The target was dTDP-4-dehydrorhamnose 3,5-epimerase, an enzyme of the pathway that makes the sugar rhamnose. Its binding site spread across several strands and neighboring loops, mixing hydrophobic side chains with polar and charged ones.

The target sequence: MIKGVTVKQLKPICDERGRVMEIMRSDWTEFKTFGQVYMTTVYPQAVKAWHYHKKQTDSIVCLKGMLKLVVYDSRPGSATKGEVNEFFIGEHNPAIVQVPPMIYHGFKCVSNAEAVVVNVPTHVYNYSMPDEYRLPFNTKKIPYNWDRKNR

The starting design, a 78-residue minibinder: GFDFDFNFELMPGLSDAEKLLLAIFMIADDEGEYGSLDFIDFENKTFKESKFSDEVLELAREFAEKYDLSDLYDSMAQ

Co-folded model of the target and the binder:
């Protein structure tokens, strides 16, 4: 696994009315600092990639549908440089994935339902100087292909 | 290809049945067979075998054999 990337399985607690699932607690070892909480959605088969942050750690969960979250380590001098990890997370595998700074990441909705993705980053979004850097989803700089039918 | 062993081993809180159903879904996605969740029942631990291609089923069976879960796989196939 890429150095600094973590996966925590989440535990829905169910009763006759529904379920409760904790996403992040300040007393978890995964908690660093609180920046903000935001939601994004992804339509079936759509891809939102690639981005990285210089300062921010992301903590990503999929609450509805299923998400393929992909991370890539391009960090100079990293022991896991060049490694790609793929995570299937969502309703049938509830987990929160932490992505440290300088790790490229993106995700694809792999369910027929729109994926509901929540992020709990360590920093607020700075609208005047965003801590967000991008490459196209089909860049040749990252050894990953989002389309699996391409044979 | 996709690292199914990596994902199978990372999720210790899932039962072997849930892991196998997730693996079938991941294999189907990797083969480009979208919408496969309609044919998987995670609550009842079953899947509709006839709705998957021979390629997906062969890979899924090979995966189940690797983890010594062939009997469980057969019990879930509908």
């Amino acid at each position: 696994m890429i150095k600094g990337v973590t996966v925590k399985q989440l535990k829905p607690i169910c009763d006759e009315r529904g379920r409760v699932m904790e996403i992040m607690r300040s007393d978890w070892t995964e908690f660093k600092t609180f920046g903000q909480v935001y939601m994004t959605t992804v339509y079936p088969q759509a891809v939102k990639a690639w981005h990285y942050h210089k300062k921010q750690t992301d903590s990503i969960v999929c609450l509805k549908g299923m998400l393929k979250l992909v991370v890539y380590d391009s960090r100079p001098g990293s022991a896991t440089k060049g490694e790609v990890n793929e995570f299937f997370i969502g309703e049938h595998n509830p987990a929160i994935v932490q992505v440290p700074p300088m790790i490229y990441h993106g995700f694809k909705c792999v369910s027929n339902a729109e994926a509901v993705v929540v992020n709990v980053p360590t920093h607020v979004y700075n609208y005047s100087m965003p801590d967000e850097y991008r490459l196209p989803f089909n860049t040749k700089k990252i050894p990953y292909n989002w389309d699996r039918k391409n044979r | 290809g996709f690292d199914f062993d990596f994902n199978f081993e990372l999720m210790p809180g899932l039962s072997d049945a849930e892991k196998l159903l997730l693996a079938i879904f991941m294999i189907a996605d990797d083969e480009g067979e979208y919408g496969s969740l309609d044919f998987i029942d995670f609550e009842n631990k079953t899947f509709k075998e006839s709705k998957f291609s021979d390629e997906v089923l062969e890979l899924a069976r090979e995966f189940a054999e690797k983890y010594d879960l062939s009997d469980l796989y057969d019990s879930m196939a509908q």

Every structure and binding outcome here was computed, and none was measured. Each round made one or two swaps in the baseline, meaning the best design so far.

Round 1 put glutamate in place of the binder's Asp30 and histidine in place of Gly35. Applied to the baseline, the pair strongly disfavored predicted binding. Asp30, in helix 2, had formed a salt bridge with the target's Arg148, while Gly35, in a loop, had grazed target Asn112. The variant could not be placed reliably on the target, and neither swap could be blamed alone.

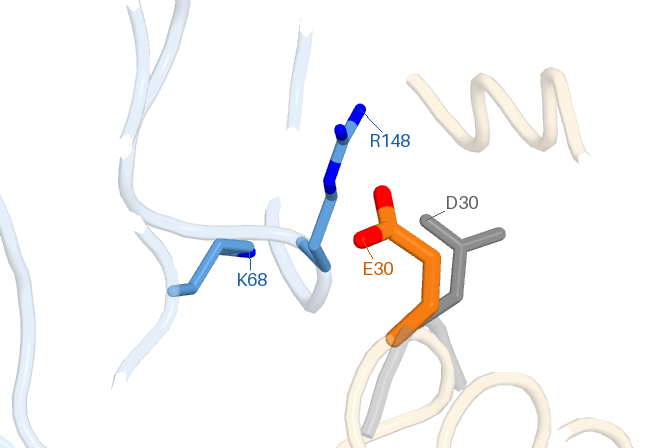
Glutamate (orange) in place of Asp30 (gray), overlaid on the baseline pose, with target Lys68 and Arg148 in blue. In every panel, a dashed line is a polar contact in that particular model; only those that persist from model to model count as bonds in the text.

In round 2, the binder with valine in place of Met11 was expected to bind far less avidly than the baseline. This loop methionine had rested against the target's Asn93. Shorter, branched valine may have lacked the reach, though no dependable model of the complex emerged to show it.

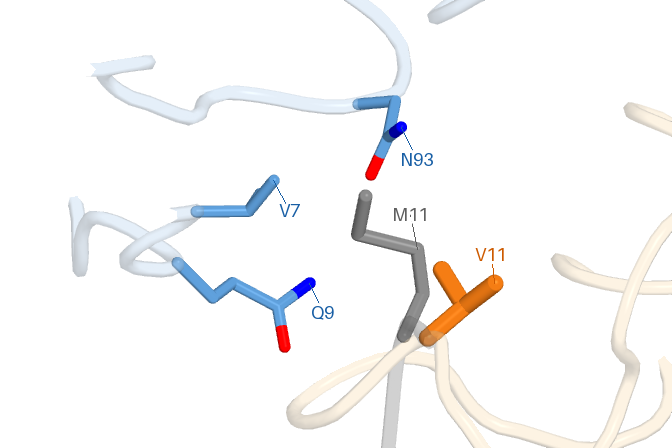
Valine in place of Met11, overlaid on the baseline pose near target Val7, Gln9 and Asn93.

Round 3 tried glycine in place of Asp3, and predicted affinity came out behind the baseline. The loop aspartate had only brushed the target's Glu86, and the variant's placement was uncertain, so contacts did not explain the loss.

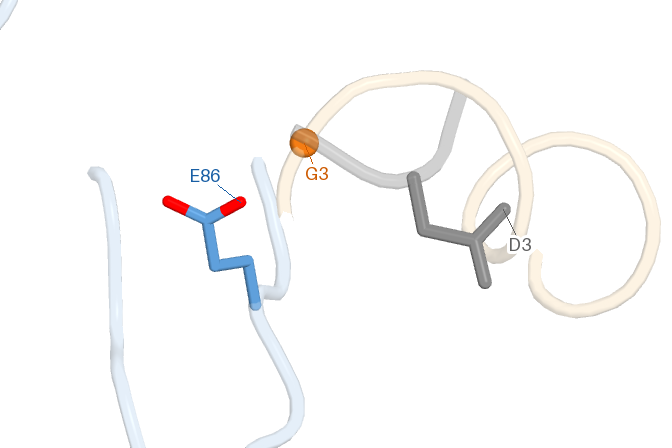
Glycine in place of Asp3, with target Glu86.

In round 4, the computed verdict on phenylalanine in place of Leu22 was sharply reduced binding. From helix 2, the leucine had leaned on the target's Asn93. The variant found no convincing fit, perhaps because a rigid ring needed more room than leucine.

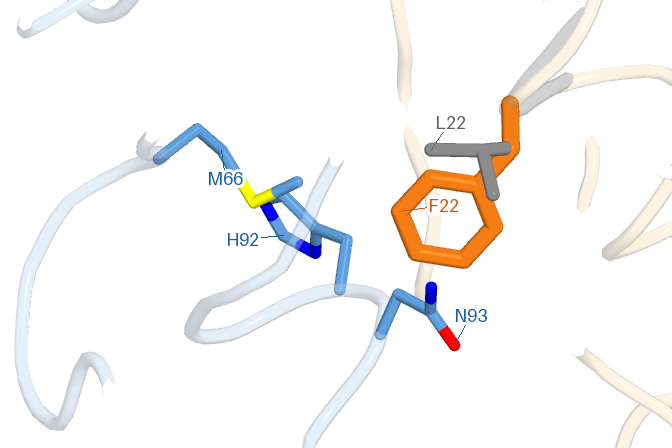
Phenylalanine in place of Leu22, overlaid on the baseline pose beside target Met66, His92 and Asn93.

Round 5 combined phenylalanine in place of Leu22 with glutamine in place of Glu31, which greatly weakened modelled binding. Neutral glutamine could not keep the salt bridge from Glu31, in helix 2, to the target's Arg151. But the complex was unresolved, and the phenylalanine had already done heavy damage alone, so the charge's value remained unknown.

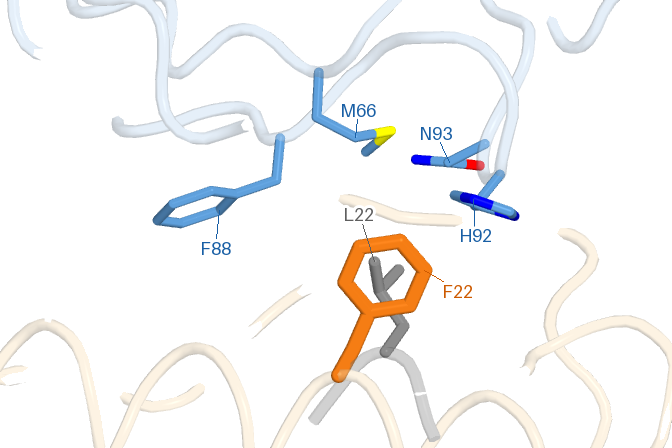
Phenylalanine in place of Leu22, with target Met66, Phe88, His92 and Asn93.

Applied to the baseline in round 6, aspartate in place of Phe2 heavily disfavored predicted binding. The loop phenylalanine had lain against the target's Glu86 and Phe88. No trustworthy arrangement emerged, but the swap plausibly traded aromatic packing for repulsion between two acids.

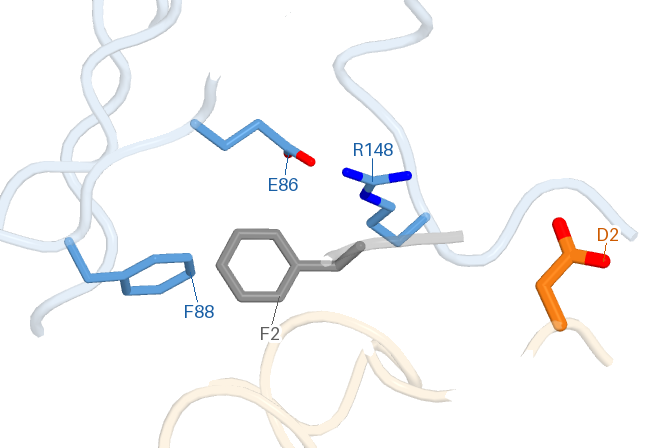
Aspartate in place of Phe2, overlaid on the baseline pose near target Glu86, Phe88 and Arg148.

Round 7's binder, with methionine in place of Leu14 and aspartate in place of Phe42, was expected to bind much less avidly. These loop residues had touched the target's Asn93 and His92, respectively. Losing the ring against histidine may have hurt, but paired swaps and an uncertain structure left the cause open.

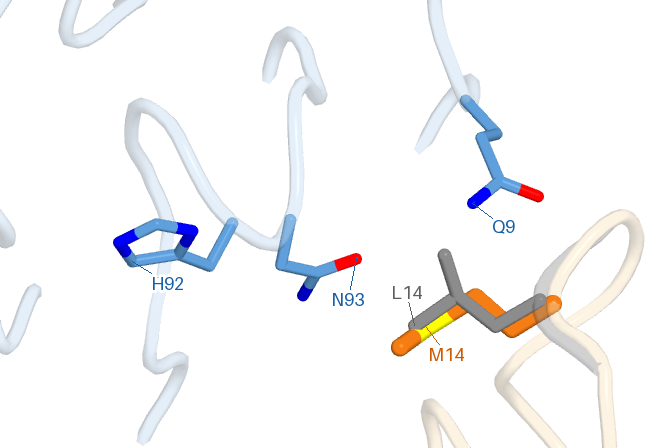
Methionine in place of Leu14, overlaid on the baseline pose near target Gln9, His92 and Asn93.

Round 8 brought leucine in place of Met26 and methionine in place of Tyr34, and computed affinity came out far behind. Met26, in helix 2, had pressed on the target's Phe88, and Tyr34, in a loop, on its Gln45. With both changed, the binder had no clear position on the target.

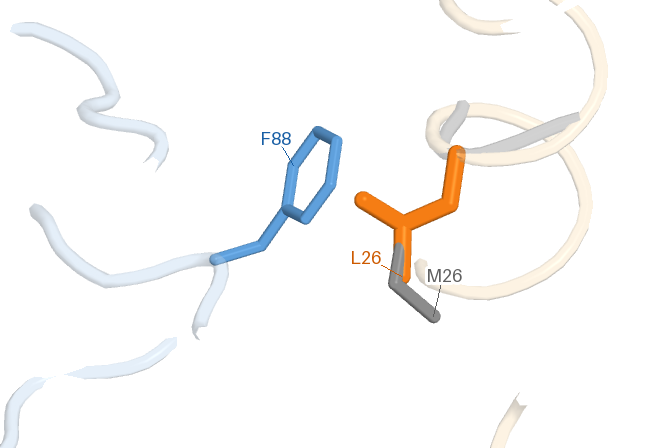
Leucine in place of Met26, overlaid on the baseline pose beside target Phe88.

In round 9, the predicted verdict on lysine in place of Leu10 was reduced binding. This helix 1 leucine had just reached the target's Phe87. A charge may have been unwelcome beside that hydrophobic ring, although the new contacts could not be established.

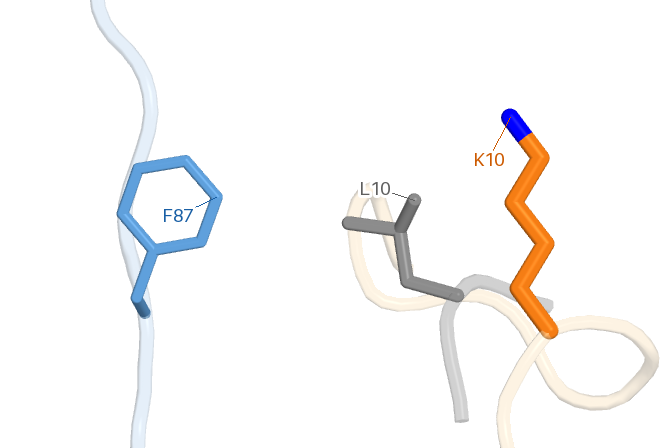
Lysine in place of the binder's Leu10, with target Phe87.

In round 10, glycine in place of Asn7 greatly weakened modelled binding. The asparagine, in helix 1, had hydrogen-bonded to the backbone of the target's Glu86. Glycine offers no side chain and tends to loosen helices, either of which might explain why the variant lacked a well-defined fit.

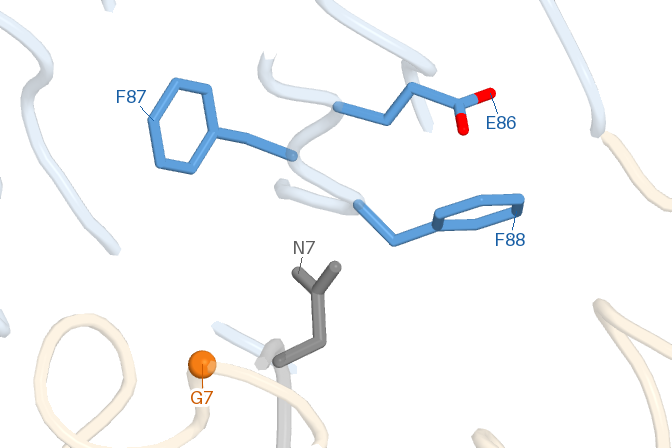
Glycine in place of Asn7, overlaid on the baseline pose along target Glu86, Phe87 and Phe88.

Round 11 applied methionine in place of Leu22 and tyrosine in place of Phe42, which together strongly disfavored predicted binding. The original residues had met the target's Asn93 and His92, respectively. Both swaps were chemically modest, yet no credible complex resulted, and their effects could not be separated.

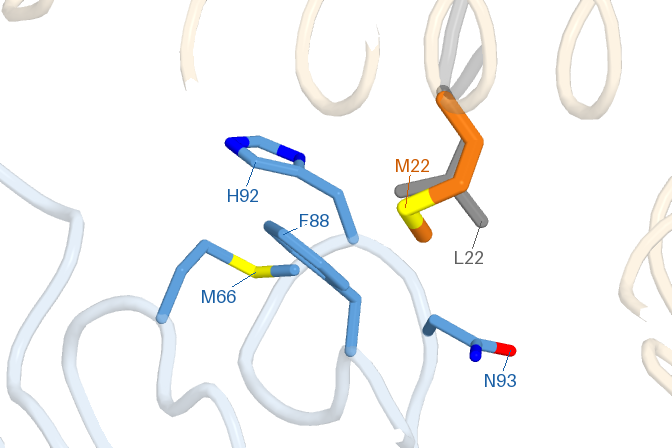
Methionine in place of Leu22, overlaid on the baseline pose near target Met66, Phe88, His92 and Asn93.

In round 12, the binder with glutamine in place of Gly13 was expected to bind about as avidly as the baseline. This loop position kept its backbone hydrogen bond to the target's Gln9 and added packing against it, while the binder's Met11 gained contacts with target Gln9 and Ala95. The extra contact brought no clear benefit, and the starting design remained the baseline.

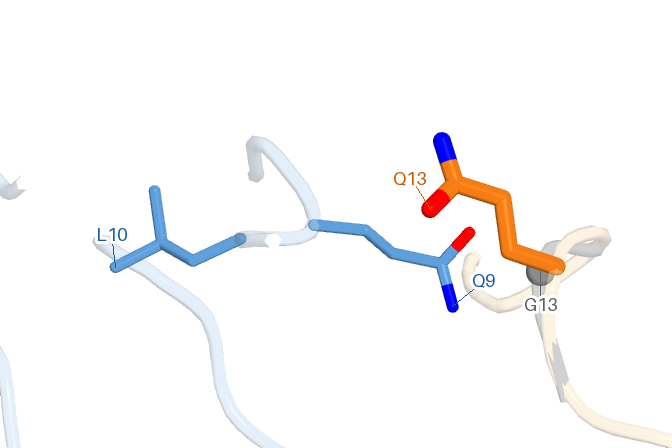
Glutamine in place of Gly13, with the target's Gln9 and Leu10.

Round 13 tried tyrosine in place of Asn7, and predicted affinity came out far ahead. The hydrogen bond to the backbone of target Glu86 disappeared, and the tyrosine only skimmed that residue and neighboring Phe88. A large ring may have suited this strand surface, but such light contacts did not account for the size of the gain. Tyr7 was carried forward in the new baseline.

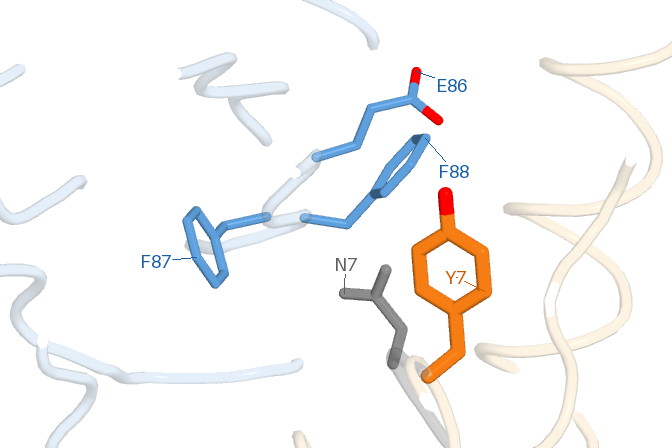
Tyrosine in place of Asn7, with target Glu86, Phe87 and Phe88.

In round 14, the computed verdict on phenylalanine in place of Tyr34 was reduced binding. In the current baseline, Tyr34 both rested on the target's Gln45 and hydrogen-bonded to the backbone of its Arg148. Phenylalanine kept the packing but lost the bond, suggesting that the hydroxyl mattered.

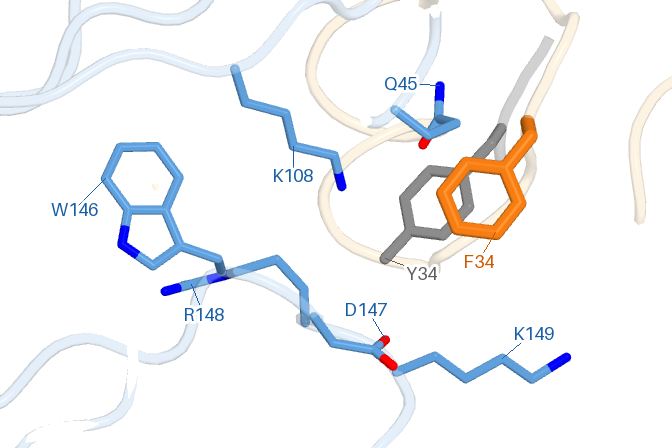
Phenylalanine in place of Tyr34, with target residues including Gln45, Trp146 and Arg148.

In round 15, leucine in place of Met26, this time alone, greatly weakened predicted binding. Methionine had again lain against the target's Phe88, whereas the variant could not be positioned with any certainty. A flexible, unbranched side chain probably fitted that ring in a way leucine could not.

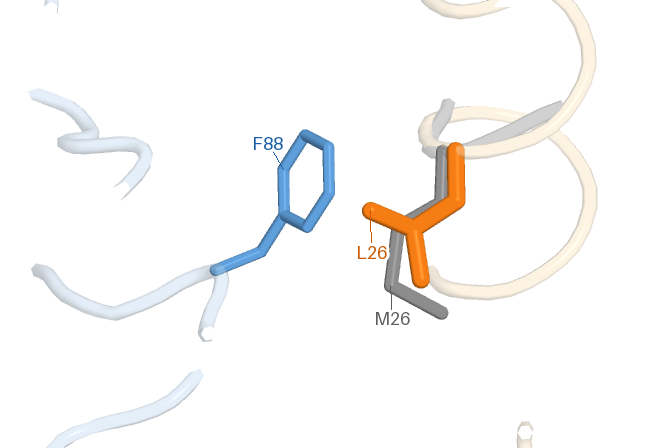
Leucine in place of Met26, laid over the baseline pose with target Phe88.

Applied to the baseline in round 16, valine in place of Tyr7 strongly disfavored modelled binding. Tyrosine's light touch on target Glu86 and Phe88 gave way to an ill-defined complex. Like glycine, valine has little reach and is a poor helix former, which may explain why both fared badly here.

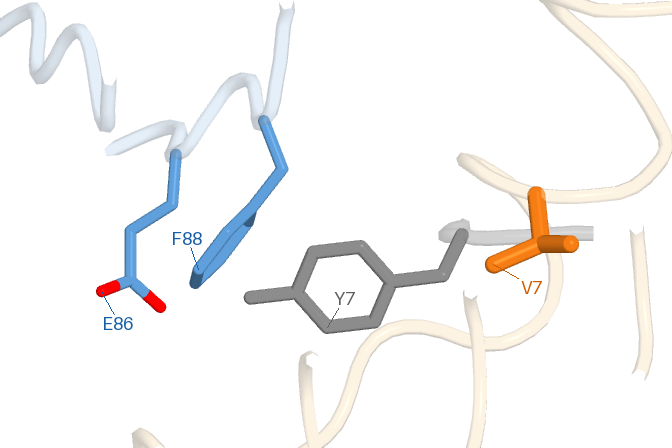
Valine in place of Tyr7, overlaid on the baseline pose near target Glu86 and Phe88.

In round 17, the binder with methionine in place of Leu10 and alanine in place of Gly32 was expected to bind more avidly than the baseline. Leu10 had packed against the target's Val7, and methionine reached its Met1 and Phe87 as well. In the loop after helix 2, alanine settled against target Arg148 and Lys149, which glycine had scarcely met. The binder's Glu31 also regained its salt bridge to target Arg151. Fuller packing at either position could have helped, and both swaps were kept.

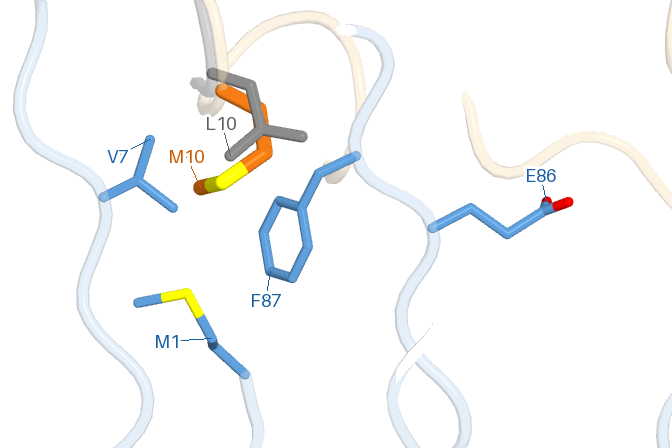
Methionine in place of the binder's Leu10, with target Met1, Val7, Glu86 and Phe87.

The best design overall carried Tyr7, Met10 and Ala32. It was predicted to bind far better than the starting design, with a confidently modelled interface.

Its sequence: GFDFDFYFEMMPGLSDAEKLLLAIFMIADDEAEYGSLDFIDFENKTFKESKFSDEVLELAREFAEKYDLSDLYDSMAQ

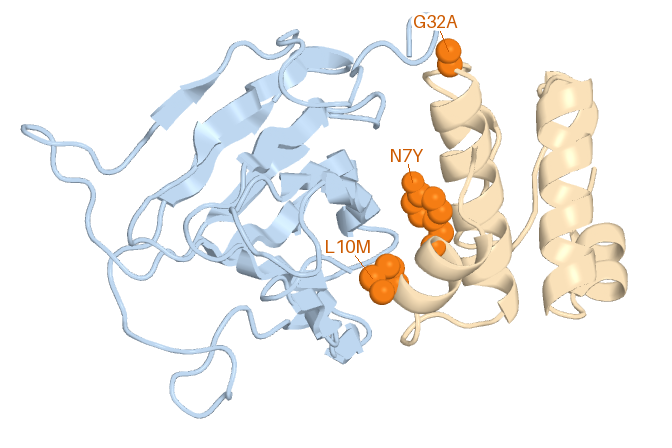
The whole final complex, with the target pale blue, the binder pale orange, and the binder's Tyr7, Met10 and Ala32 side chains as orange spheres.

Against this target, the predictions favored large aromatic and hydrophobic side chains on helix 1. The binder's Phe6 and Met10 covered target Met1 and Phe87, while Tyr7, in the final model, packed against target Glu86 and Phe88 and hydrogen-bonded to the glutamate. On helix 2, Phe25 and Met26 also met target Phe88, with methionine strongly preferred to leucine at position 26. Beside target Asn93, the predictions preferred the binder's Leu22 to phenylalanine and its Met11 to valine.

Around that packing, the favored design set acidic Asp29, Asp30 and Glu31 against the target's Lys68, Arg148 and Arg151, although none of these acids was tested alone. Its small Ala32, whose benefit was seen only alongside Met10, sat against the target's basic loop, and Tyr34 did better with a hydroxyl to bond to that loop's backbone. The predictions argued against charge at binder positions 2 and 10, glycine at 3 and 7, and valine at 7. They also warned against treating hydrophobic side chains as interchangeable, since length and branching appeared to matter at this site.